The target is barrier-to-autointegration factor-like protein.

Target sequence: MEFRGSVTNEFSKGKEYYEAETMTNTSQKHKNFVGEPMKEKSVKELAGIGIVLGGRLEEKGFLKAKDVLGQFLLLKQDRDSFKNWLHQVCFARNKQSEDCYRCLREWCDSFI

Starting nanobody sequence: EVQLVESGGGLVQAGGSLRLSCVASGITISSEILAWYRQPPGNERDWVATITESGTAYADSVKGRFTVSRDNAKNTLYLQMNSLEPEDTATYYCWDAIYIIWGQGTLVTVSS

In silico complex, binder last:
């Protein structure tokens, strides 16, 4: 999907810029994350998980990306279950949780 | 160096029980994401069970019959297999998600 949707085509607010920048950072974070073993990487290195969501995850005891991977695997990699859990634990919105899901899903496809 | 070494496989009659062990070295398993996989003869590797700090999950085909556990003092992952069926015949592997390390496998043969 192109980033020219109604929100993108109406660059009249800082919020729209913030969303476009977040999406760009998420794509780079995705590529960086799925290309290697995650080891001890921070939760903030997961696509879709920035400073705010990362902070909330850390407050709940999920400090590293591996902690989130643990939940993903316990939920049997199920998309809807994982996205719902991420919303419950750190209030991730649909796009953020979808990006994180795809990041973990692709990582697992490459390394499992 | 990180290593996983499985043992405990063998020949067992249908309805019987067997406990597999996976001894880890070079890592401390208490904070790891660990899993058992199995590869039936001539088939692809199938997921069996996962254990994390926060819980366990099982494939539907083994739920209620298999139990994954660990002994942190012995740095050892276990798979207790009860009510074994011929369809459980496979080489069983332990796997660490963080280091992307597989053991060498241990063969389980269930005779009818």
């Amino acid at each position: 999907m192109e980033f020219r949707g109604s929100v993108t085509n109406e660059f009249s607010k800082g919020k729209e810029y913030y969303e476009a920048e977040t999406m760009t950072n998420t794509s780079q974070k995705h590529k960086n994350f799925v290309g290697e073993p995650m080891k001890e990487k921070s939760v903030k290195e997961l696509a879709g998980i920035g400073i705010v969501l990362g902070g909330r995850l850390e407050e709940k005891g999920f400090l590293k990306a591996k902690d989130v991977l643990g939940q993903f695997l316990l939920l049997k990699q199920d998309r809807d279950s994982f996205k719902n859990w991420l919303h419950q634990v750190c209030f991730a919105r649909n796009k953020q949780s979808e990006d994180c899901y795809r990041c973990l899903r692709e990582w697992c496809d490459s390394f499992i | 160096e990180v290593q996983l070494v499985e043992s405990g496989g063998g020949l067992v009659q249908a309805g019987g029980s067997l406990r597999l062990s996976c001894v880890a070295s070079g890592i401390t398993i208490s904070s790891e994401i660990l899993a058992w996989y199995r590869q039936p003869p001539g088939n692809e590797r199938d997921w069996v069970a996962t254990i994390t700090e926060s819980g366990t999950a099982y494939a539907d085909s083994v739920k209620g019959r298999f139990t994954v556990s660990r002994d942190n003092a012995k740095n050892t992952l276990y798979l207790q297999m009860n009510s074994l069926e011929p369809e459980d015949t496979a080489t069983y592997y332990c796997w660490d998600a963080i280091y992307i390390i597989w053991g060498q496998g241990t063969l389980v043969t269930v005779s009818s």

Every structure and binding verdict here comes from prediction, and none from measurement.

## Mutant 1: S31→P and I33→Y

Binder residues S31 and I33 (numbered sequentially along the chain) lie in CDR1, the first binding loop. The starting design has no reliable placement on the target, so their contacts are unknown. With S31→P and I33→Y, is predicted binding tightened or loosened?

Result: Loosened, by the look of it. The mutant cannot be placed reliably either, and the effects of the rigid proline and bulky tyrosine cannot be separated. The starting design remains the running best.

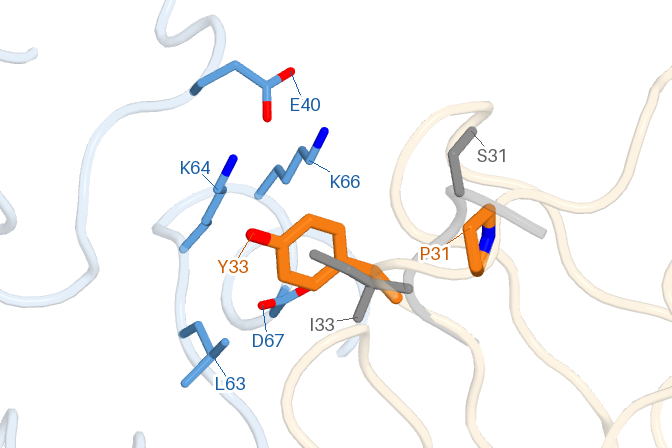
S31→P and I33→Y, with the old binder laid onto the new pose, old side chains gray, new ones orange, and target E40, K66 and D67 among the blue residues. Each close-up shows one of several predicted models, with close polar atoms joined by dashes; the description keeps to bonds found in a majority of the models.

## Mutant 2: I33→T

Suppose someone swaps in I33→T alone, keeping a branched side chain in CDR1 but making it smaller and polar. Would that be an upgrade for predicted binding?

Result: No, a downgrade. Losing hydrophobic surface may matter, but there is no trustworthy pose to check this against. The edit is dropped.

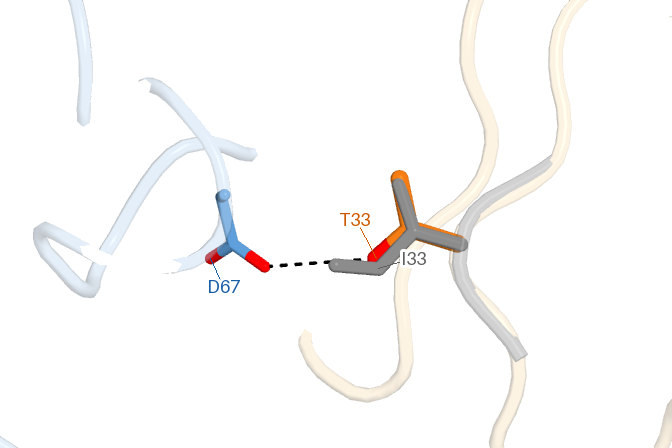
I33→T near target D67, with the old binder laid onto the new pose.

## Mutant 3: I100→W

Binder I100 sits in CDR3, with no established partners. Is the I100→W mutant predicted to bind better than, worse than, or the same as the running best?

Result: Worse. Tryptophan's double ring may be too large here, although the placement is too uncertain to show a clash. I100 stays.

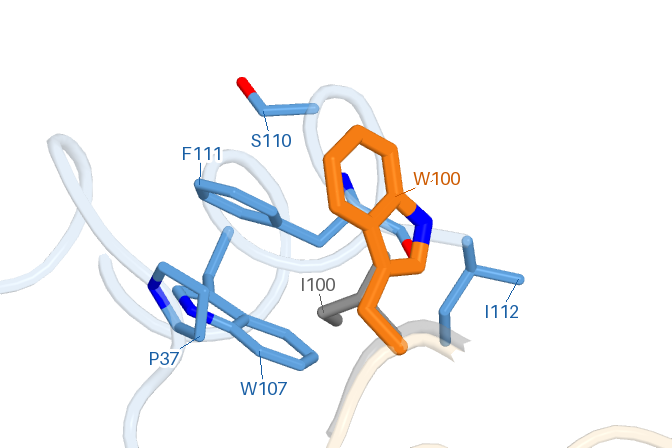
I100→W with target P37, W107, F111 and I112.

## Mutant 4: G55→D and I98→V

G55→D adds a negative charge to CDR2, while I98→V shortens a CDR3 side chain. Is their combined effect on modelled binding best classed as increased, decreased or unchanged?

Result: Decreased. With no dependable contacts before or after, neither edit can be singled out, and the pair is set aside.

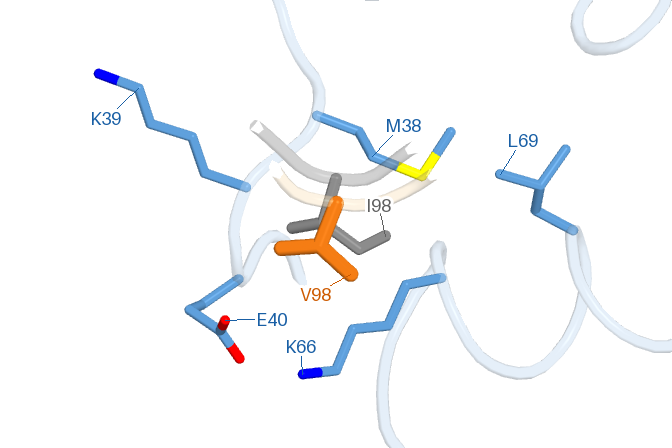
I98→V with target M38, K39, E40, K66 and L69.

## Mutant 5: T52→M

Binder T52 is a short, polar CDR2 residue whose contacts are unresolved. Is predicted binding better after T52→M, or not?

Result: Not better; it is worse. The long, flexible methionine leaves the pose in doubt, so contacts offer no explanation. T52 stays.

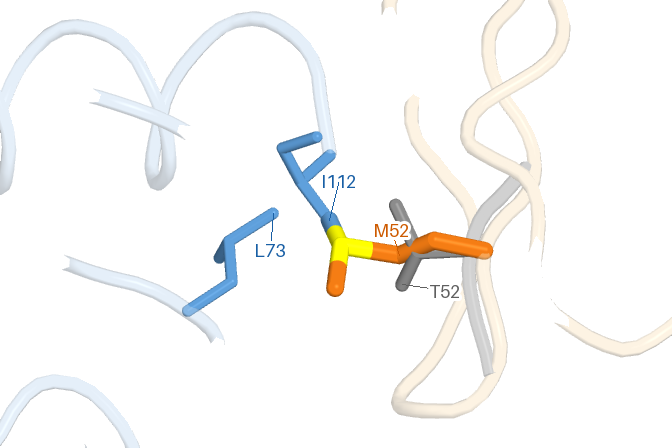
T52→M near target L73 and I112, with the old binder superimposed on the new pose.

## Mutant 6: I33→W and I98→D

One isoleucine becomes a large aromatic in CDR1, and another becomes an acid in CDR3. What happens to modelled binding when the binder carries I33→W and I98→D?

Result: It probably deteriorates. Bulk, charge or both could be responsible, as no credible pose distinguishes them. Neither edit is kept.

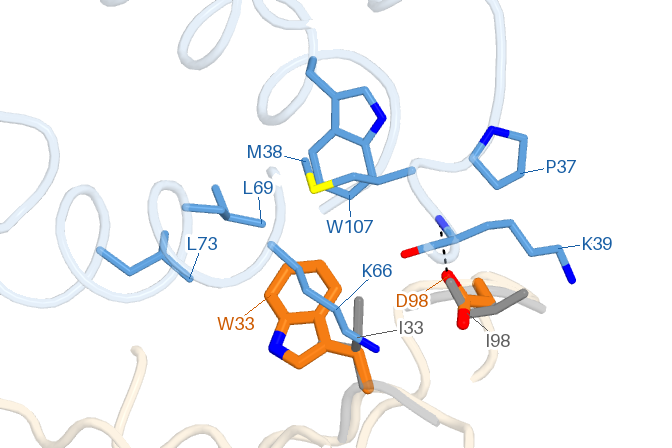
I33→W and I98→D near target M38, K39, K66 and L69, with the old binder laid onto the new pose.

## Mutant 7: S54→G

Glycine removes a small polar side chain from CDR2 and frees the backbone. With S54→G, is predicted binding tightened or loosened?

Result: Seemingly neither. The serine appears to contribute little in this still unplaced binder, and the running best is unchanged.

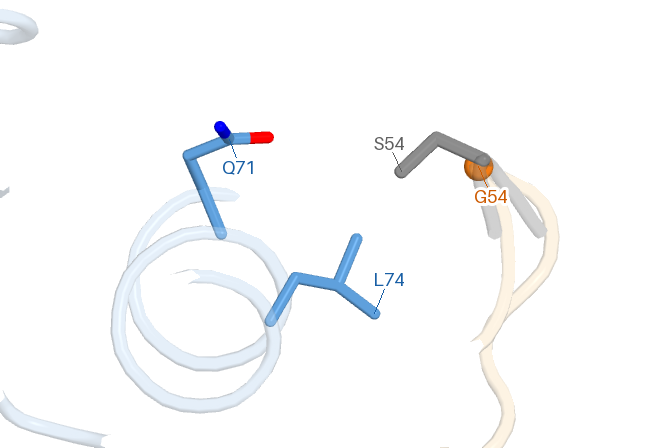
S54→G with target Q71 and L74.

## Mutant 8: T52→S and T56→P

Suppose CDR2 takes both T52→S, which removes a methyl group, and T56→P, which constrains the backbone. Would that be an upgrade for computed binding?

Result: No, a downgrade. Either edit might disturb the loop, but the pose is too doubtful to tell. Both are discarded.

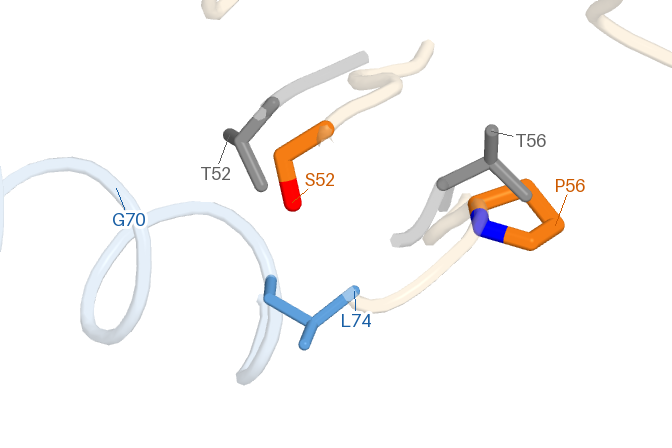
T52→S and T56→P with target G70 and L74.

## Mutant 9: I33→F

I33→F keeps this CDR1 position hydrophobic but trades a branched chain for a flat ring. Is its predicted binding better than, worse than, or the same as that of the running best?

Result: Worse, and I33 stays. All the mutants with a ring here have lost ground, which hints at a shape preference. Only this one isolates the ring, however, and none has a reliable pose.

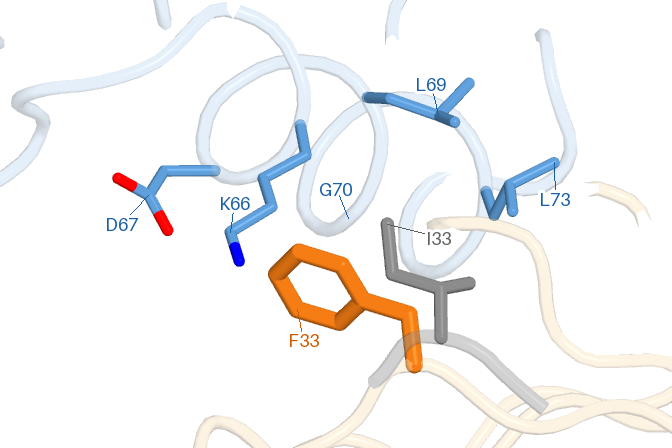
I33→F with target K66, L69, G70 and L73.

## Mutant 10: I100→Y

I100→Y puts a hydroxyl-bearing ring into CDR3. Does modelled binding count as increased, decreased or unchanged?

Result: Decreased, so the edit is dropped. The placement remains uncertain, but tyrosine and tryptophan together suggest that large aromatics suit this position poorly.

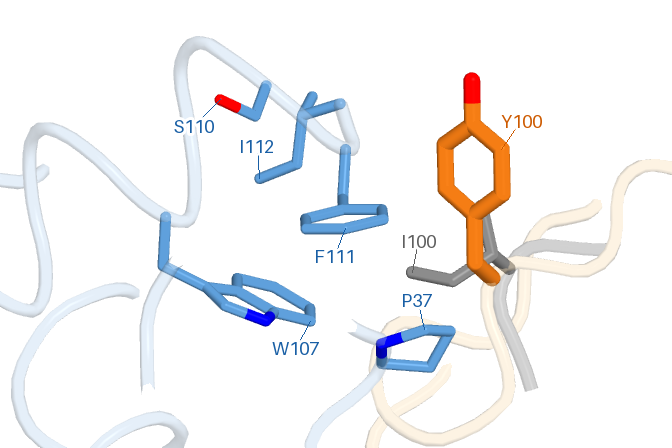
I100→Y with target P37, W107, F111 and I112.

## Mutant 11: A57→W

Binder A57 in CDR2 has only a methyl side chain and no known partner. Is computed binding better after A57→W, or not?

Result: No, it is worse. The added hydrophobic surface does not settle the binder on the target, and no contacts account for the decline. A57 stays.

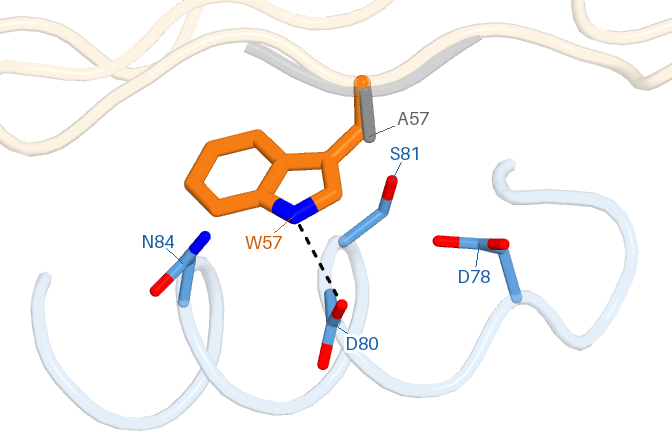
A57→W near target D78, D80, S81 and N84, with the old binder superimposed on the new pose.

## Mutant 12: S54→A and G55→L

These neighbouring edits make CDR2 more hydrophobic. What happens to predicted binding when the binder carries S54→A and G55→L?

Result: It probably deteriorates. The loop may need glycine's flexibility, though paired edits and an unresolved pose leave that a guess. The starting design is still the running best.

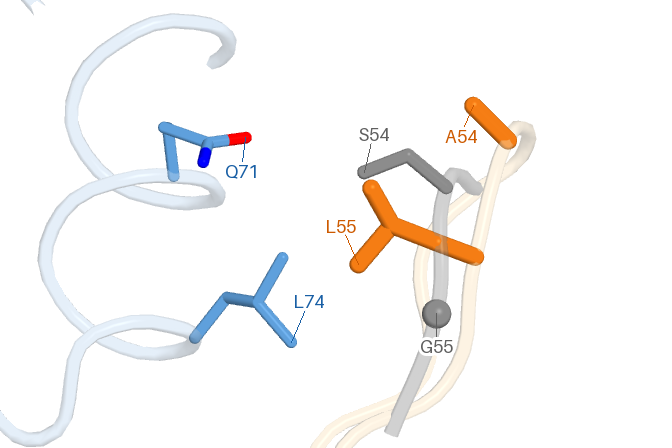
S54→A and G55→L with target Q71 and L74.

## Mutant 13: I100→V

Binder I100 has no assignable contacts, and valine shortens it by one carbon while keeping its branch. With I100→V in CDR3, is predicted binding tightened or loosened?

Result: Tightened, by the look of it. The binder now takes a credible pose, with V100 resting against target P37, W107 and F111. This hydrophobic patch seems to have room for only a compact side chain, which would also explain the losses with tryptophan and tyrosine. The mutant becomes the running best.

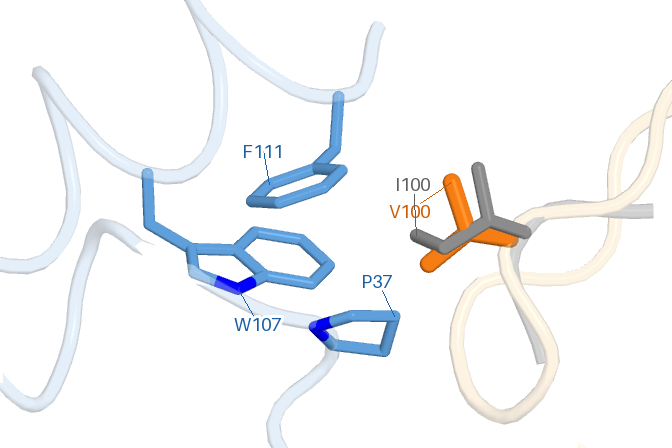
I100→V with target P37, W107 and F111.

## Mutant 14: T52→I and W95→D

In the running best, T52 of CDR2 lies against G70 and L74 on a target helix, while W95 of CDR3 meets target W107 and I112. Suppose someone swaps in T52→I and W95→D. Would that be an upgrade for predicted binding?

Result: No, a downgrade. I52 keeps the same partners, but D95 makes no lasting contact, and binder W102 loses target I112. Binder I33 and I98 gain contact with target L69 and M38 respectively, while binder E32 approaches the like-charged target E40. Replacing an aromatic with an acid beside hydrophobic residues is the likeliest cost, although the edits are not tested separately. Neither is kept.

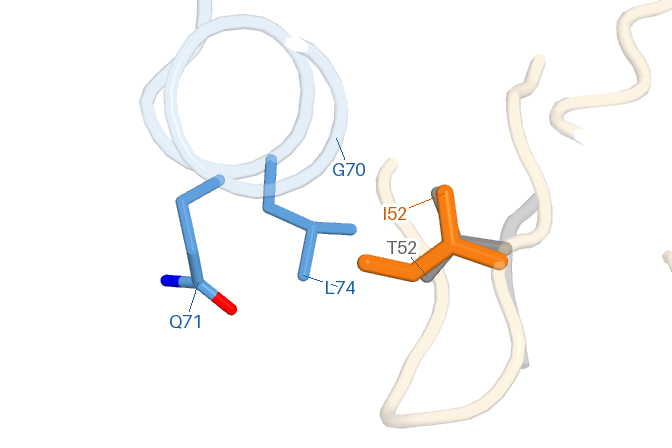
T52→I with target G70, Q71 and L74.

## Mutant 15: A57→L and I98→V

Binder A57 in CDR2 touches target L74, and binder I98 in CDR3 touches target K66. Is the mutant with A57→L and I98→V predicted to bind better than, worse than, or the same as the running best?

Result: Better, by a large margin. L57 still meets L74, plausibly covering more of it. V98 keeps K66 and also nestles against target M38 and K39, forming backbone-to-backbone hydrogen bonds with both. The shorter side chain may let the two loops draw together.

Elsewhere, binder E32 gains a salt bridge to target K66 while nearing target E40, and binder I33 reaches target L69. Binder Y37 loses target I112, and binder W47 and Y58 lose target K76.

Neither edit can take sole credit, and I98→V has already appeared in a losing pair, with G55→D on the starting design. Both A57→L and I98→V join V100 in the running best.

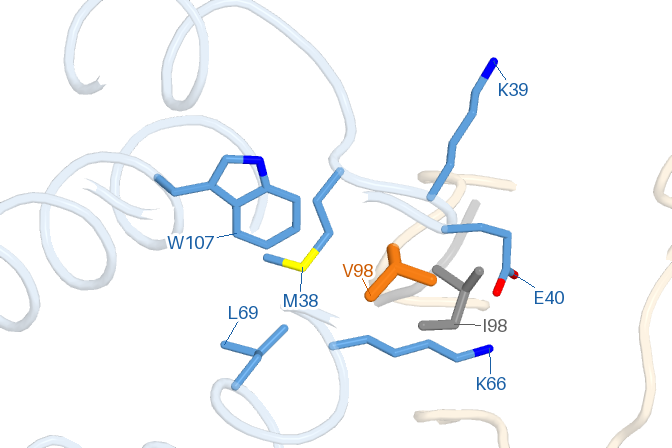
I98→V with target M38, K39, E40 and K66.

## Mutant 16: E32→D

Binder E32 in CDR1 forms a salt bridge with target K66 and lies near the acidic target E40. E32→D keeps the charge on a shorter chain. Is modelled binding increased, decreased or unchanged?

Result: Decreased. D32 retains both the salt bridge and the acidic neighbour. Binder S31 gains a hydrogen bond to target K66 and binder I33 reaches target L73, but V98 loses its packing and backbone bond with target M38. The shorter acid may need a less favorable fit to reach K66. E32 stays.

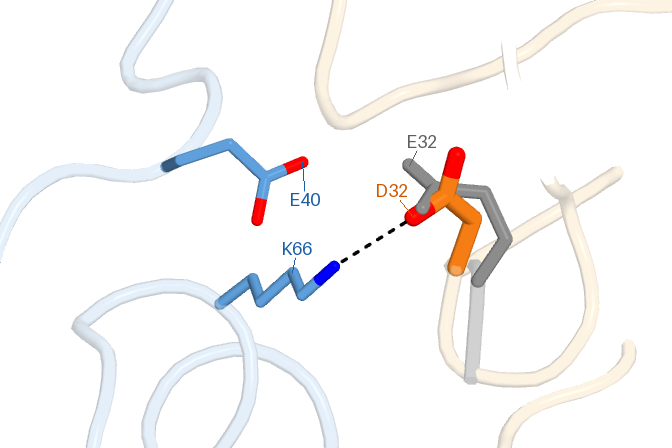
E32→D with target E40 and K66.

## Mutant 17: T52→V

Binder T52 contacts target G70 and L74. Valine has nearly the same shape, with a methyl in place of the hydroxyl. Is predicted binding better after T52→V, or not?

Result: Better, yes. V52 touches the same residues, so the gain probably comes from matching a nonpolar helix surface without adding bulk. Hydrophobicity alone may not suffice, since the longer methionine does worse on the starting design. Serine and isoleucine appear only in losing pairs and cannot be judged alone. V52 joins the running best.

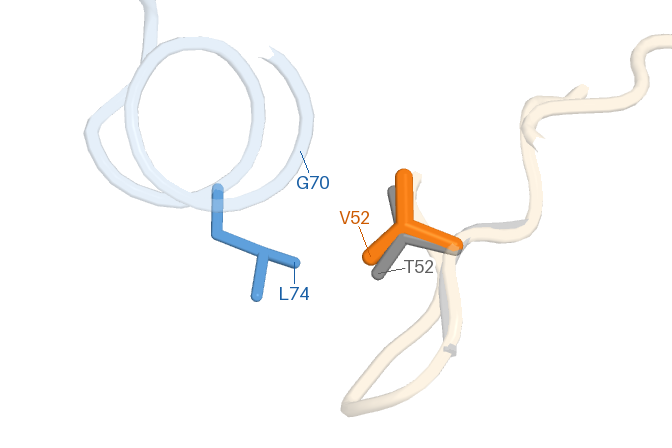
T52→V with target G70 and L74.

## Mutant 18: E32→D alongside V52

With V52 in place, binder E32 still pairs with target K66 near target E40. What happens to computed binding when this binder carries E32→D?

Result: It probably deteriorates. D32 keeps both neighbours, and binder S31 again gains a hydrogen bond to K66. This time contact with target M38 is not lost, so that loss cannot explain both results. Glutamate's longer reach may give better geometry, but the contacts do not establish why. The edit is dropped.

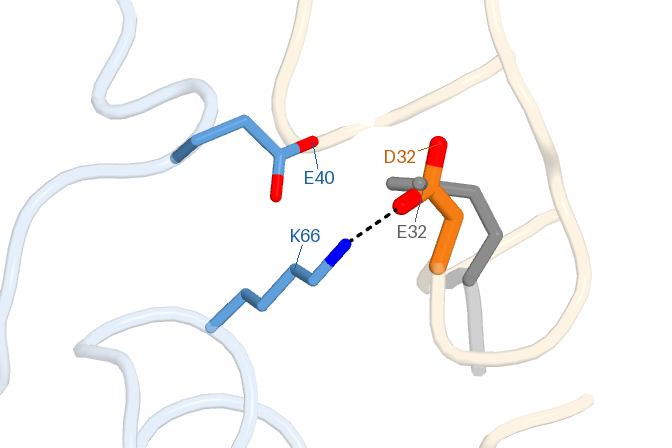
E32→D beside target E40 and K66.

## What this target wants from a binder

The best design overall is mutant 17, which carries T52→V, A57→L, I98→V and I100→V. It has a confidently modelled interface and is predicted to bind far better than the start.

Final sequence: EVQLVESGGGLVQAGGSLRLSCVASGITISSEILAWYRQPPGNERDWVATIVESGTLYADSVKGRFTVSRDNAKNTLYLQMNSLEPEDTATYYCWDAVYVIWGQGTLVTVSS

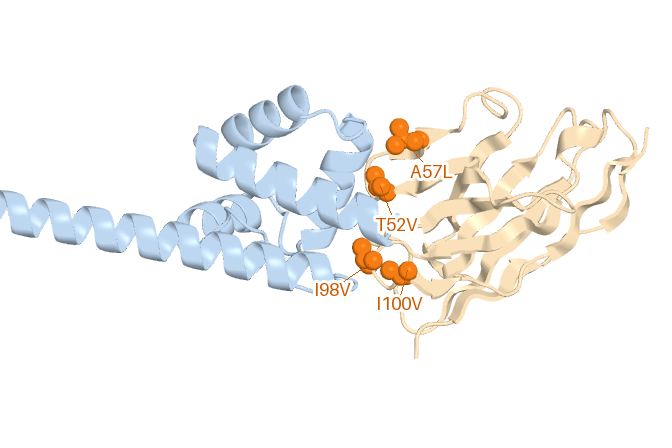
The whole final complex, with the target pale blue, the binder pale orange and the side chains that differ from the start as orange spheres.

The predictions favor modestly sized aliphatic side chains across much of the interface. In CDR3, binder V100 fits against target P37 and F111, and V98 lies close enough to pair its backbone with target M38 and K39. Along the target helix, binder I33 covers K66, L69 and G70, binder V52 covers G70 and L74, and binder L57 also meets L74. The evidence for L57 and V98 applies to them as a pair.

Aromatic and charged residues have specific places. Binder W95 rests on target I112, and binder Y99 lies along target K39 and E40, hydrogen bonding to the latter. At binder position 32, glutamate is favored over aspartate as the partner for target K66. Binder E32 and E53 remain near the like-charged target E40 and D67 respectively, and removing those charges is untested.

The predictions argue against large rings at binder positions 33, 57 and 100, threonine at 33 and methionine at 52, though these lessons come from designs without a reliable pose. They also disfavor shortening E32 and, less certainly, replacing W95 with an acid.